Target, the damage-inducible protein DinB from an Ignavibacteriota bacterium: MKKYFLDLFEYNNWANDKIIFKLKNVNHNFDGLDPHKIFSHIIAAQDTWLERVKGTKSYNIFLWDEYSIQELEVLSINSHKGWNKFITRMIDKKFEKLCVYKNSKGEENSRSYQDIFQHVINHSTYHRGQINQILRMNNIEPVIIDFIYYC

Starting design, a 64-residue minibinder: SIEADIERYKAQIASYERRIQAKEEAGTEDETINGDPDNFTLIRKLVTTQSKLRKAREALAASQ

Backbone model:
């Protein structure tokens, strides 16, 4: 389980880096939903889940305001580093154990650590797809981020 | 005021930078010490405050 998820989070970081590179090179005023805000949401969710699995204080203030791409790059690096350290330090028997956390409404929930890890990967993949849809709708070349091109 | 906010954000950034550097030098980046959060948290706070400073400077420039 450890190697499997470390490899998936390396994929996740590779895909996020491709998005960052694309957004650095796009000079476009987006009508409606801005890809920068969606990417900010990806990182905010990664960090929220990392705080939950660490058992630390959850940040309830996520600015959906546009970060600069330079700011998002630093946040993305920090997020991946935190996740890599957390998973690296886990013992194998813990992956199937329940993590107890409070959701955004303050309600107590539980999910296995491995299901949380998979959720973070799936959630980020979903939203990167949204970014590509917005790019295509604005006649901008989408980013090639399918997992099969990584592995 | 915008100028007062700018000075407050600058002071906060300097504080975060010192605390991050101190933990790096001590090898305690991943530790909460006496209520001072780990560097994962400090770096997120630093970047958020840098974003606030950038926006405040833009607002000041637009008001002149």
């Amino acid at each position: 389980m450890k190697k499997y998820f470390l490899d998936l989070f390396e994929y996740n970081n590779w895909a996020n880096d491709k998005i960052i590179f694309k957004l650095k090179n796009v000079n476009h005023n987006f009508d409606g939903l801005d890809p920068h805000k969606i990417f900010s949401h990806i990182i905010a969710a990664q960090d929220t889940w990392l705080e939950r699995v660490k058992g630390t204080k959850s940040y309830n203030i996520f600015l959906w305001d546009e970060y600069s791409i330079q700011e998002l790059e630093v946040l993305s690096i920090n997020s991946h580093k935190g996740w890599n350290k957390f998973i690296t330090r886990m013992i194998d028997k813990k992956f199937e154990k329940l993590c107890v956390y409070k959701n955004s409404k303050g309600e107590e929930n539980s999910r296995s650590y491995q299901d949380i890890f998979q959720h973070v990967i799936n959630h980020s993949t979903y939203h990167r797809g949204q970014i590509n849809q917005i790019l295509r709708m604005n006649n901008i070349e989408p980013v090639i981020i399918d997992f099969i091109y990584y592995c | 005021s915008i100028e007062a906010d700018i000075e407050r954000y600058k002071a906060q950034i300097a504080s975060y930078e010192r605390r991050i550097q101190a933990k790096e030098e001590a090898g305690t980046e991943d530790e909460t010490i006496n209520g001072d959060p780990d560097n994962f948290t400090l770096i997120r706070k630093l970047v958020t405050t840098q974003s606030k400073l950038r926006k405040a400077r833009e607002a000041l420039a637009a008001s002149q």

The site spanned target helices bearing charged residues (Asp47, Lys54, Glu71, Lys85, Arg89) and nonpolar ones (Leu50, Val74, Leu75), along with a loop running through Tyr59 and Tyr67. The binder met it with its second helix and the preceding loop. All structures and binding effects here were computed, not measured, and could be mistaken. Each mutant was compared with the reference, the best design up to that point.

## Mutant 1: D36E

Binder loop residue Asp36, changed here to glutamate, had no steady target contact. Checked in silico, D36E looked like a wash and was not kept. Glu36 found no partner either, probably explaining the indifference, although binder Val47 picked up a contact with target Tyr67.

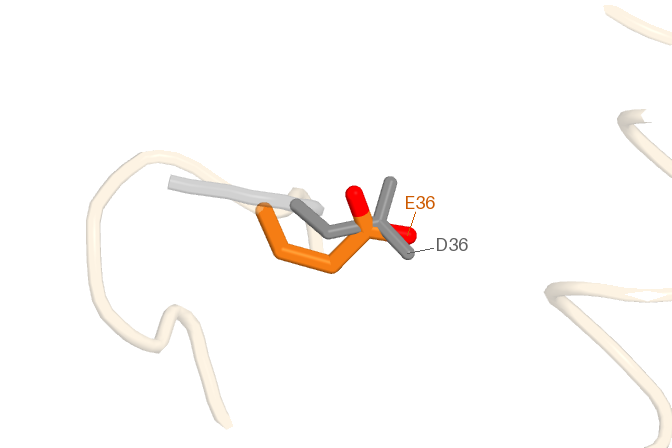
D36E, with no target residue near enough to draw; in the close-ups, old side chains are gray, new ones orange and target residues blue. Dashes in these pictures mark polar contacts in a single prediction; the text goes by what most predictions agree on, which may be fewer bonds.

## Mutant 2: E29D

Glu29, in the same binder loop, also lacked a steady partner. With E29D, predicted affinity increased, and this mutant became the reference. Asp29 formed a salt bridge with target Lys85, so the shorter side chain probably positioned the same charge better. Binder Val47 again reached target Tyr67, but that alone had not helped D36E.

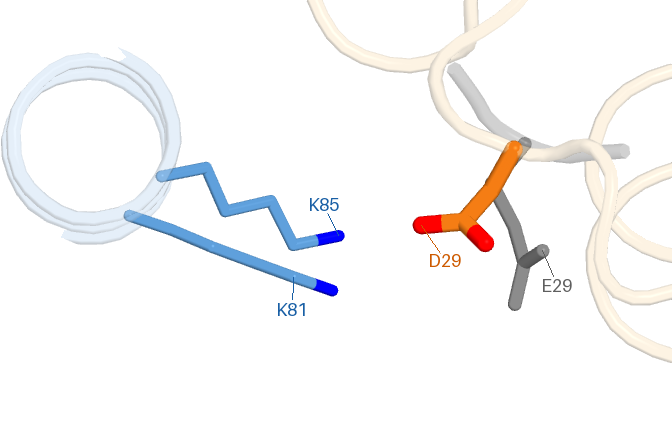
E29D with target Lys81 and Lys85.

## Mutant 3: V47M

Val47, on the binder's second helix, lay against target Tyr67, Glu71, Val74 and Leu75. Carrying V47M, the binder was greatly impaired in predicted binding. It adopted a different pose, with Met47 against target Leu33, Asp34, Lys37, Ile38 and Trp64. Methionine is nonpolar but longer than valine, and probably did not fit the original space.

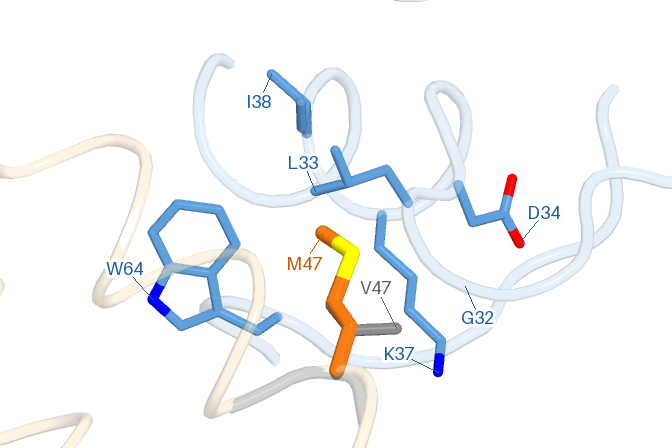
V47M with target Leu33, Asp34, Lys37, Ile38 and Trp64, the old binder laid onto the new pose.

## Mutant 4: V47E

The next substitution put an acid in place of binder Val47, on the same target patch. With V47E applied, modelled binding fell sharply, and no reliable pose emerged. A carboxylate is costly to bury, and target Glu71 may also have repelled it.

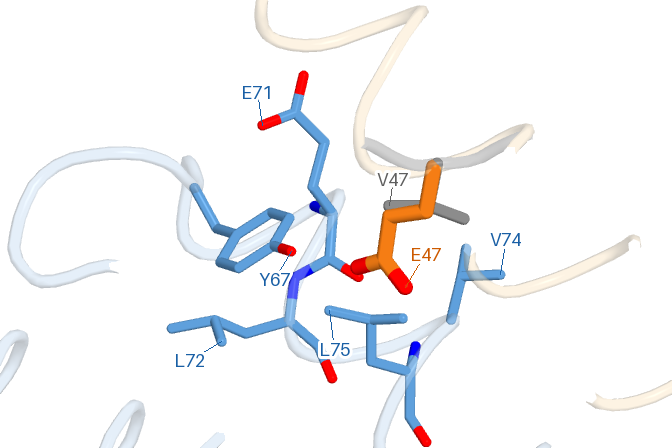
V47E laid onto the earlier pose, with target Tyr67, Glu71, Val74 and Leu75.

## Mutant 5: R54F

Binder Arg54, farther along the helix, formed a salt bridge with target Glu71. The predicted outlook for R54F was strongly negative. Phe54 made no steady contact, and binder Lys55 lost its packing against target Glu66. An uncharged ring apparently offered little to this acidic area.

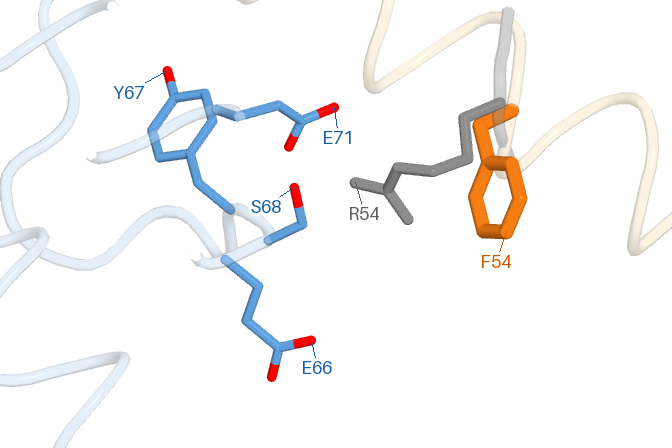
R54F with target Glu66, Tyr67, Ser68 and Glu71.

## Mutant 6: V47K

Lysine replaced binder Val47, whose target neighbours included Glu71. In silico, V47K looked like a major downgrade, and the binder could not be placed with confidence. With both charges disfavored, the position seemed to need a compact nonpolar group more than a partner for the acid.

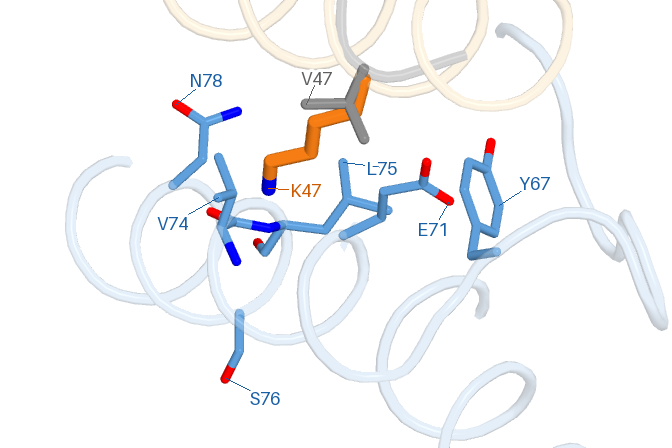
V47K laid onto the earlier pose, with target Tyr67, Glu71, Val74 and Leu75.

## Mutant 7: D38M

Asp38, in the binder loop, paired with target Lys54. For D38M, predicted affinity decreased steeply, leaving no trustworthy pose. Methionine cannot form that salt bridge, which may have anchored the loop.

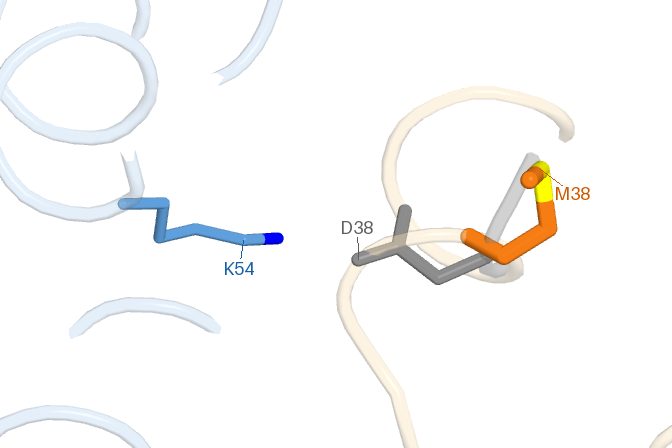
D38M laid onto the earlier pose, with target Lys54.

## Mutant 8: S51W

Ser51, on the binder helix, rested on target Tyr67 and hydrogen-bonded to the backbone of target Glu66. Carrying S51W, the binder was severely impaired in modelled binding, and its pose became uncertain. Tryptophan was probably too bulky where the helix ran close to the target loop.

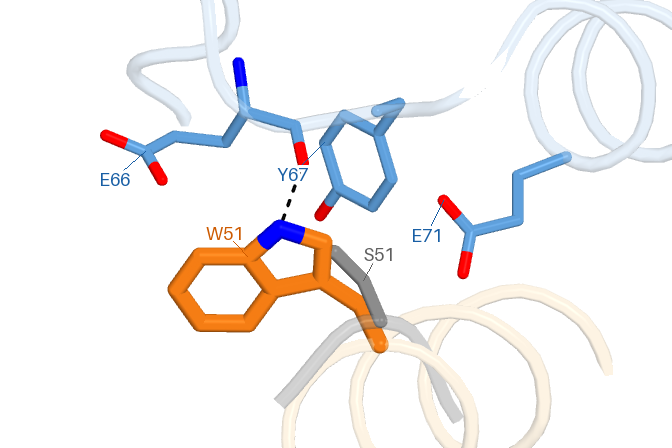
S51W with target Glu66, Tyr67 and Glu71.

## Mutant 9: S51A

This substitution removed only the hydroxyl of binder Ser51, beside target Glu66 and Tyr67. With S51A, predicted binding went up, and the mutant became the reference. Ala51 gave up the hydrogen bond but still packed on Tyr67. Alanine favors helices and is easier to bury than serine, which may have outweighed that loss.

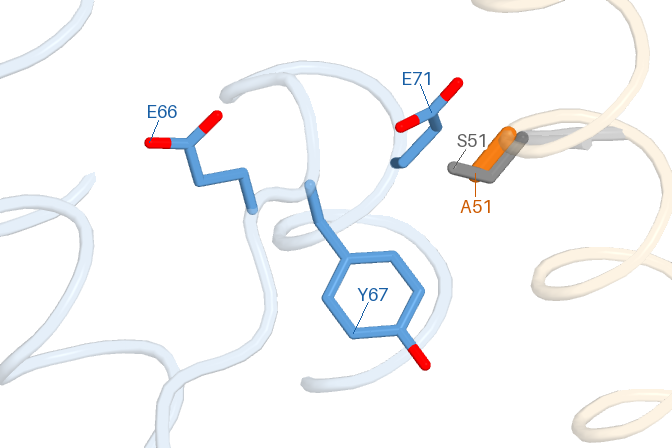
S51A with target Glu66, Tyr67 and Glu71.

## Mutant 10: N39E

Asn39, early in the binder helix, only grazed target Asn78. The computed outlook for N39E was strongly negative. Glu39 likewise just brushed Asn78, but the pose shifted and binder Asp30 lost its salt bridge to target Lys85. The contacts at position 39 did not explain the shift.

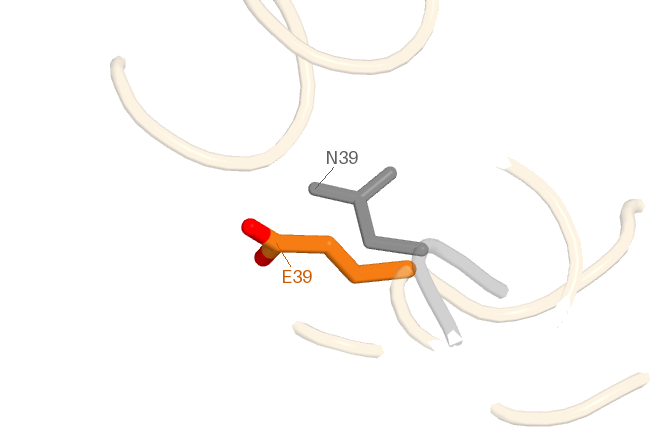
N39E, with no target residue near enough to draw.

## Mutant 11: P37G

Pro37, in the binder loop, lightly touched target Tyr59. Checked in silico, P37G looked like a large downgrade, with no dependable pose. Proline restricts the backbone and glycine frees it, so the substitution may have loosened the loop that presented binder Asp38.

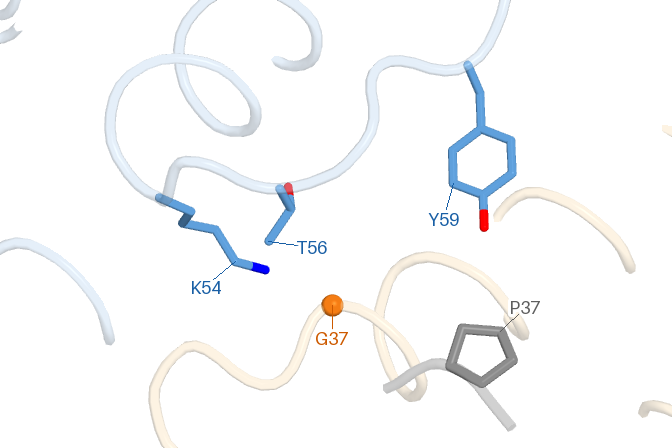
P37G laid onto the earlier pose, with target Lys54, Thr56 and Tyr59.

## Mutant 12: K55R

Lys55, on the binder helix, lay against target Glu66. With K55R, predicted affinity roughly matched the reference, which stayed in place. Arg55 kept the packing and added a salt bridge to Glu66 and a hydrogen bond to its backbone. Such bonds may gain little at an interface edge, where water competes for them.

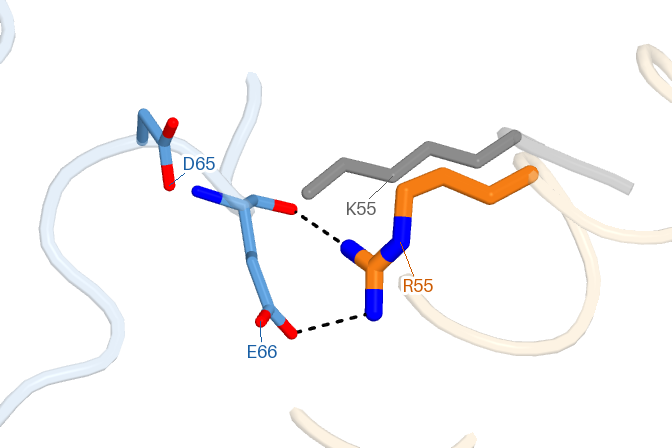
K55R with target Asp65 and Glu66.

## Mutant 13: K45M

Lys45, on the binder helix, packed against target Tyr59. Carrying K45M, the binder improved in predicted binding and became the reference. Met45 kept Tyr59 and also reached target Ile61. An uncharged chain of similar length probably suited these hydrophobic neighbours better.

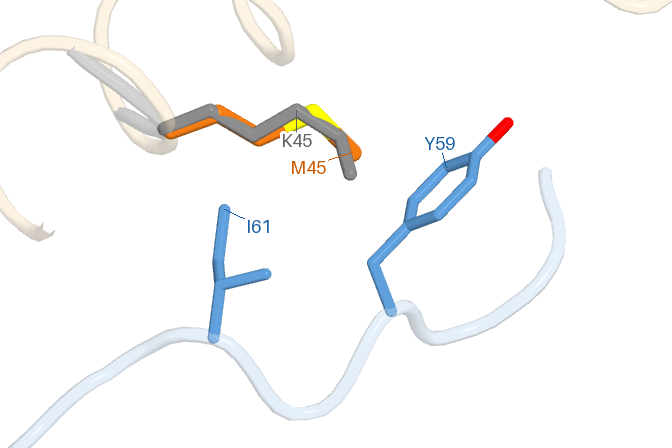
K45M with target Tyr59 and Ile61.

## Mutant 14: N39E

Binder Asn39, still barely in contact with target Asn78, was changed to glutamate again, now alongside Met45. With N39E applied, modelled binding stayed about flat, and the substitution was not kept. Glu39 formed a salt bridge with target Lys81, and binder Glu31 gained a hydrogen bond to target Tyr59. The contrast with mutant 10 could have reflected a steadier pose with Met45, or simply variability in the predictions.

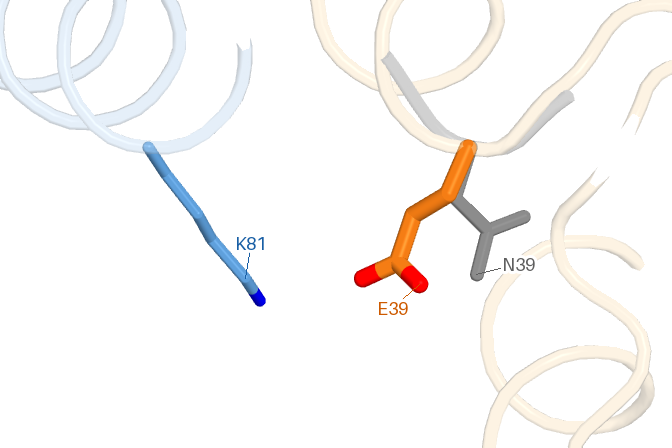
N39E with target Lys81.

## Mutant 15: R54E

By this stage, binder Arg54 both paired with target Glu71 and hydrogen-bonded to the backbone of target Glu66. The predicted outlook for R54E was negative. Glu54 held no steady contact, as might be expected of an acid placed near other acids.

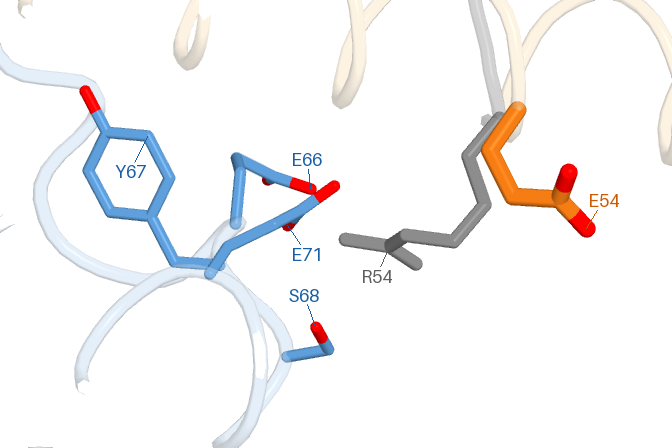
R54E with target Glu66, Tyr67, Ser68 and Glu71.

## Mutant 16: V47Y

An aromatic ring replaced binder Val47 against target Tyr67, Glu71, Val74 and Leu75. In silico, V47Y looked like a severe downgrade. Tyr47 retained the last three contacts but lost Tyr67. Every replacement tried here was larger than valine, suggesting a tight limit on size.

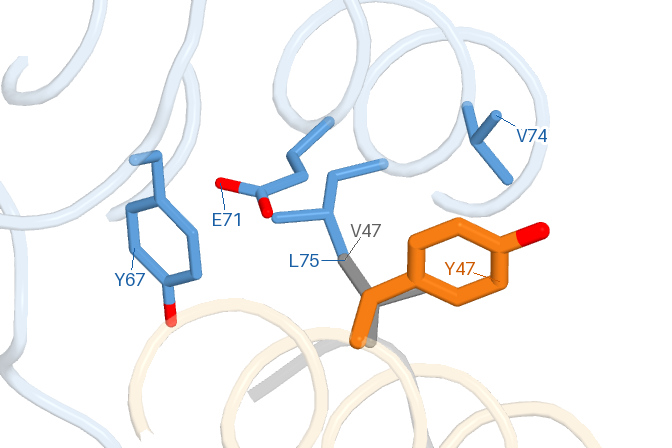
V47Y with target Tyr67, Glu71, Val74 and Leu75.

## Mutant 17: T48S

Thr48, on the binder helix, packed on target Ile61 and Leu63 and hydrogen-bonded to target Tyr67. With T48S, predicted affinity was about unchanged, so the reference stood. Ser48 only skimmed Ile61 and Tyr67, and binder Met45 lost Ile61. Binder Lys55 gained a hydrogen bond to the backbone of target Glu66, but the contacts did not clearly explain the tolerance.

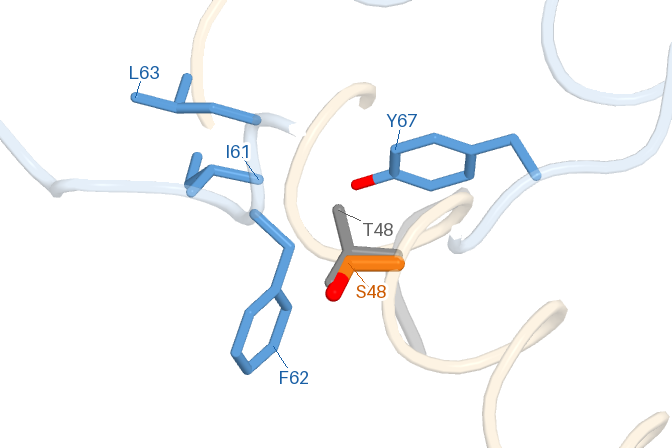
T48S with target Ile61, Phe62, Leu63 and Tyr67.

## Mutant 18: R54P

Proline replaced binder Arg54, the partner of target Glu71 and the Glu66 backbone. Carrying R54P, the binder was heavily impaired in predicted binding. Pro54 made no steady contact. All three replacements here lost the salt bridge, the likely common cause, and proline may also have distorted the helix.

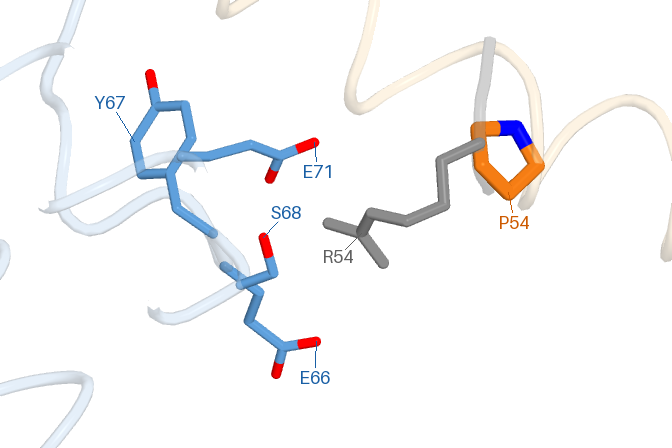
R54P with target Glu66, Tyr67, Ser68 and Glu71.

## The resulting design

The best design was mutant 13, carrying E29D, S51A and K45M: SIEADIERYKAQIASYERRIQAKEEAGTDDETINGDPDNFTLIRMLVTTQAKLRKAREALAASQ

Its predicted binding was far better than that of the starting design, and its interface was modelled with confidence.

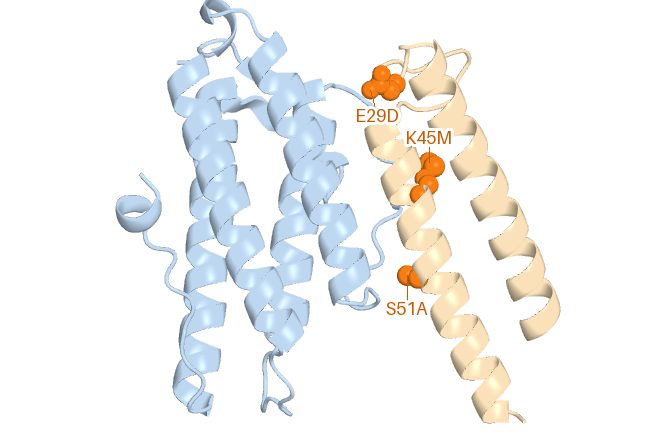
The final complex, with the target pale blue, the binder pale orange and side chains that differ from the start as orange spheres.

## What the target wanted

At the centre, the predictions favored small nonpolar binder residues: valine at 47 against target Tyr67, Glu71, Val74 and Leu75, and alanine at 51 against Tyr67. They also favored methionine at 45, against target Tyr59 and Ile61, while 48 accepted threonine or serine. Binder Phe40, Ile43 and Arg44 made further contacts, Arg44 pairing with target Asp47 and Glu51, but these positions were never varied.

Around that centre, the predictions favored complementary charges: binder Asp29 for target Lys85, supported by the untested Asp30; binder Asp38 for target Lys54; and binder Arg54 for target Glu71. They argued against bulk or charge at 47, a large ring at 51, glycine in place of Pro37, and loss of the charges at 38 or 54. Extra salt bridges from binder positions 39 and 55 brought no predicted gain.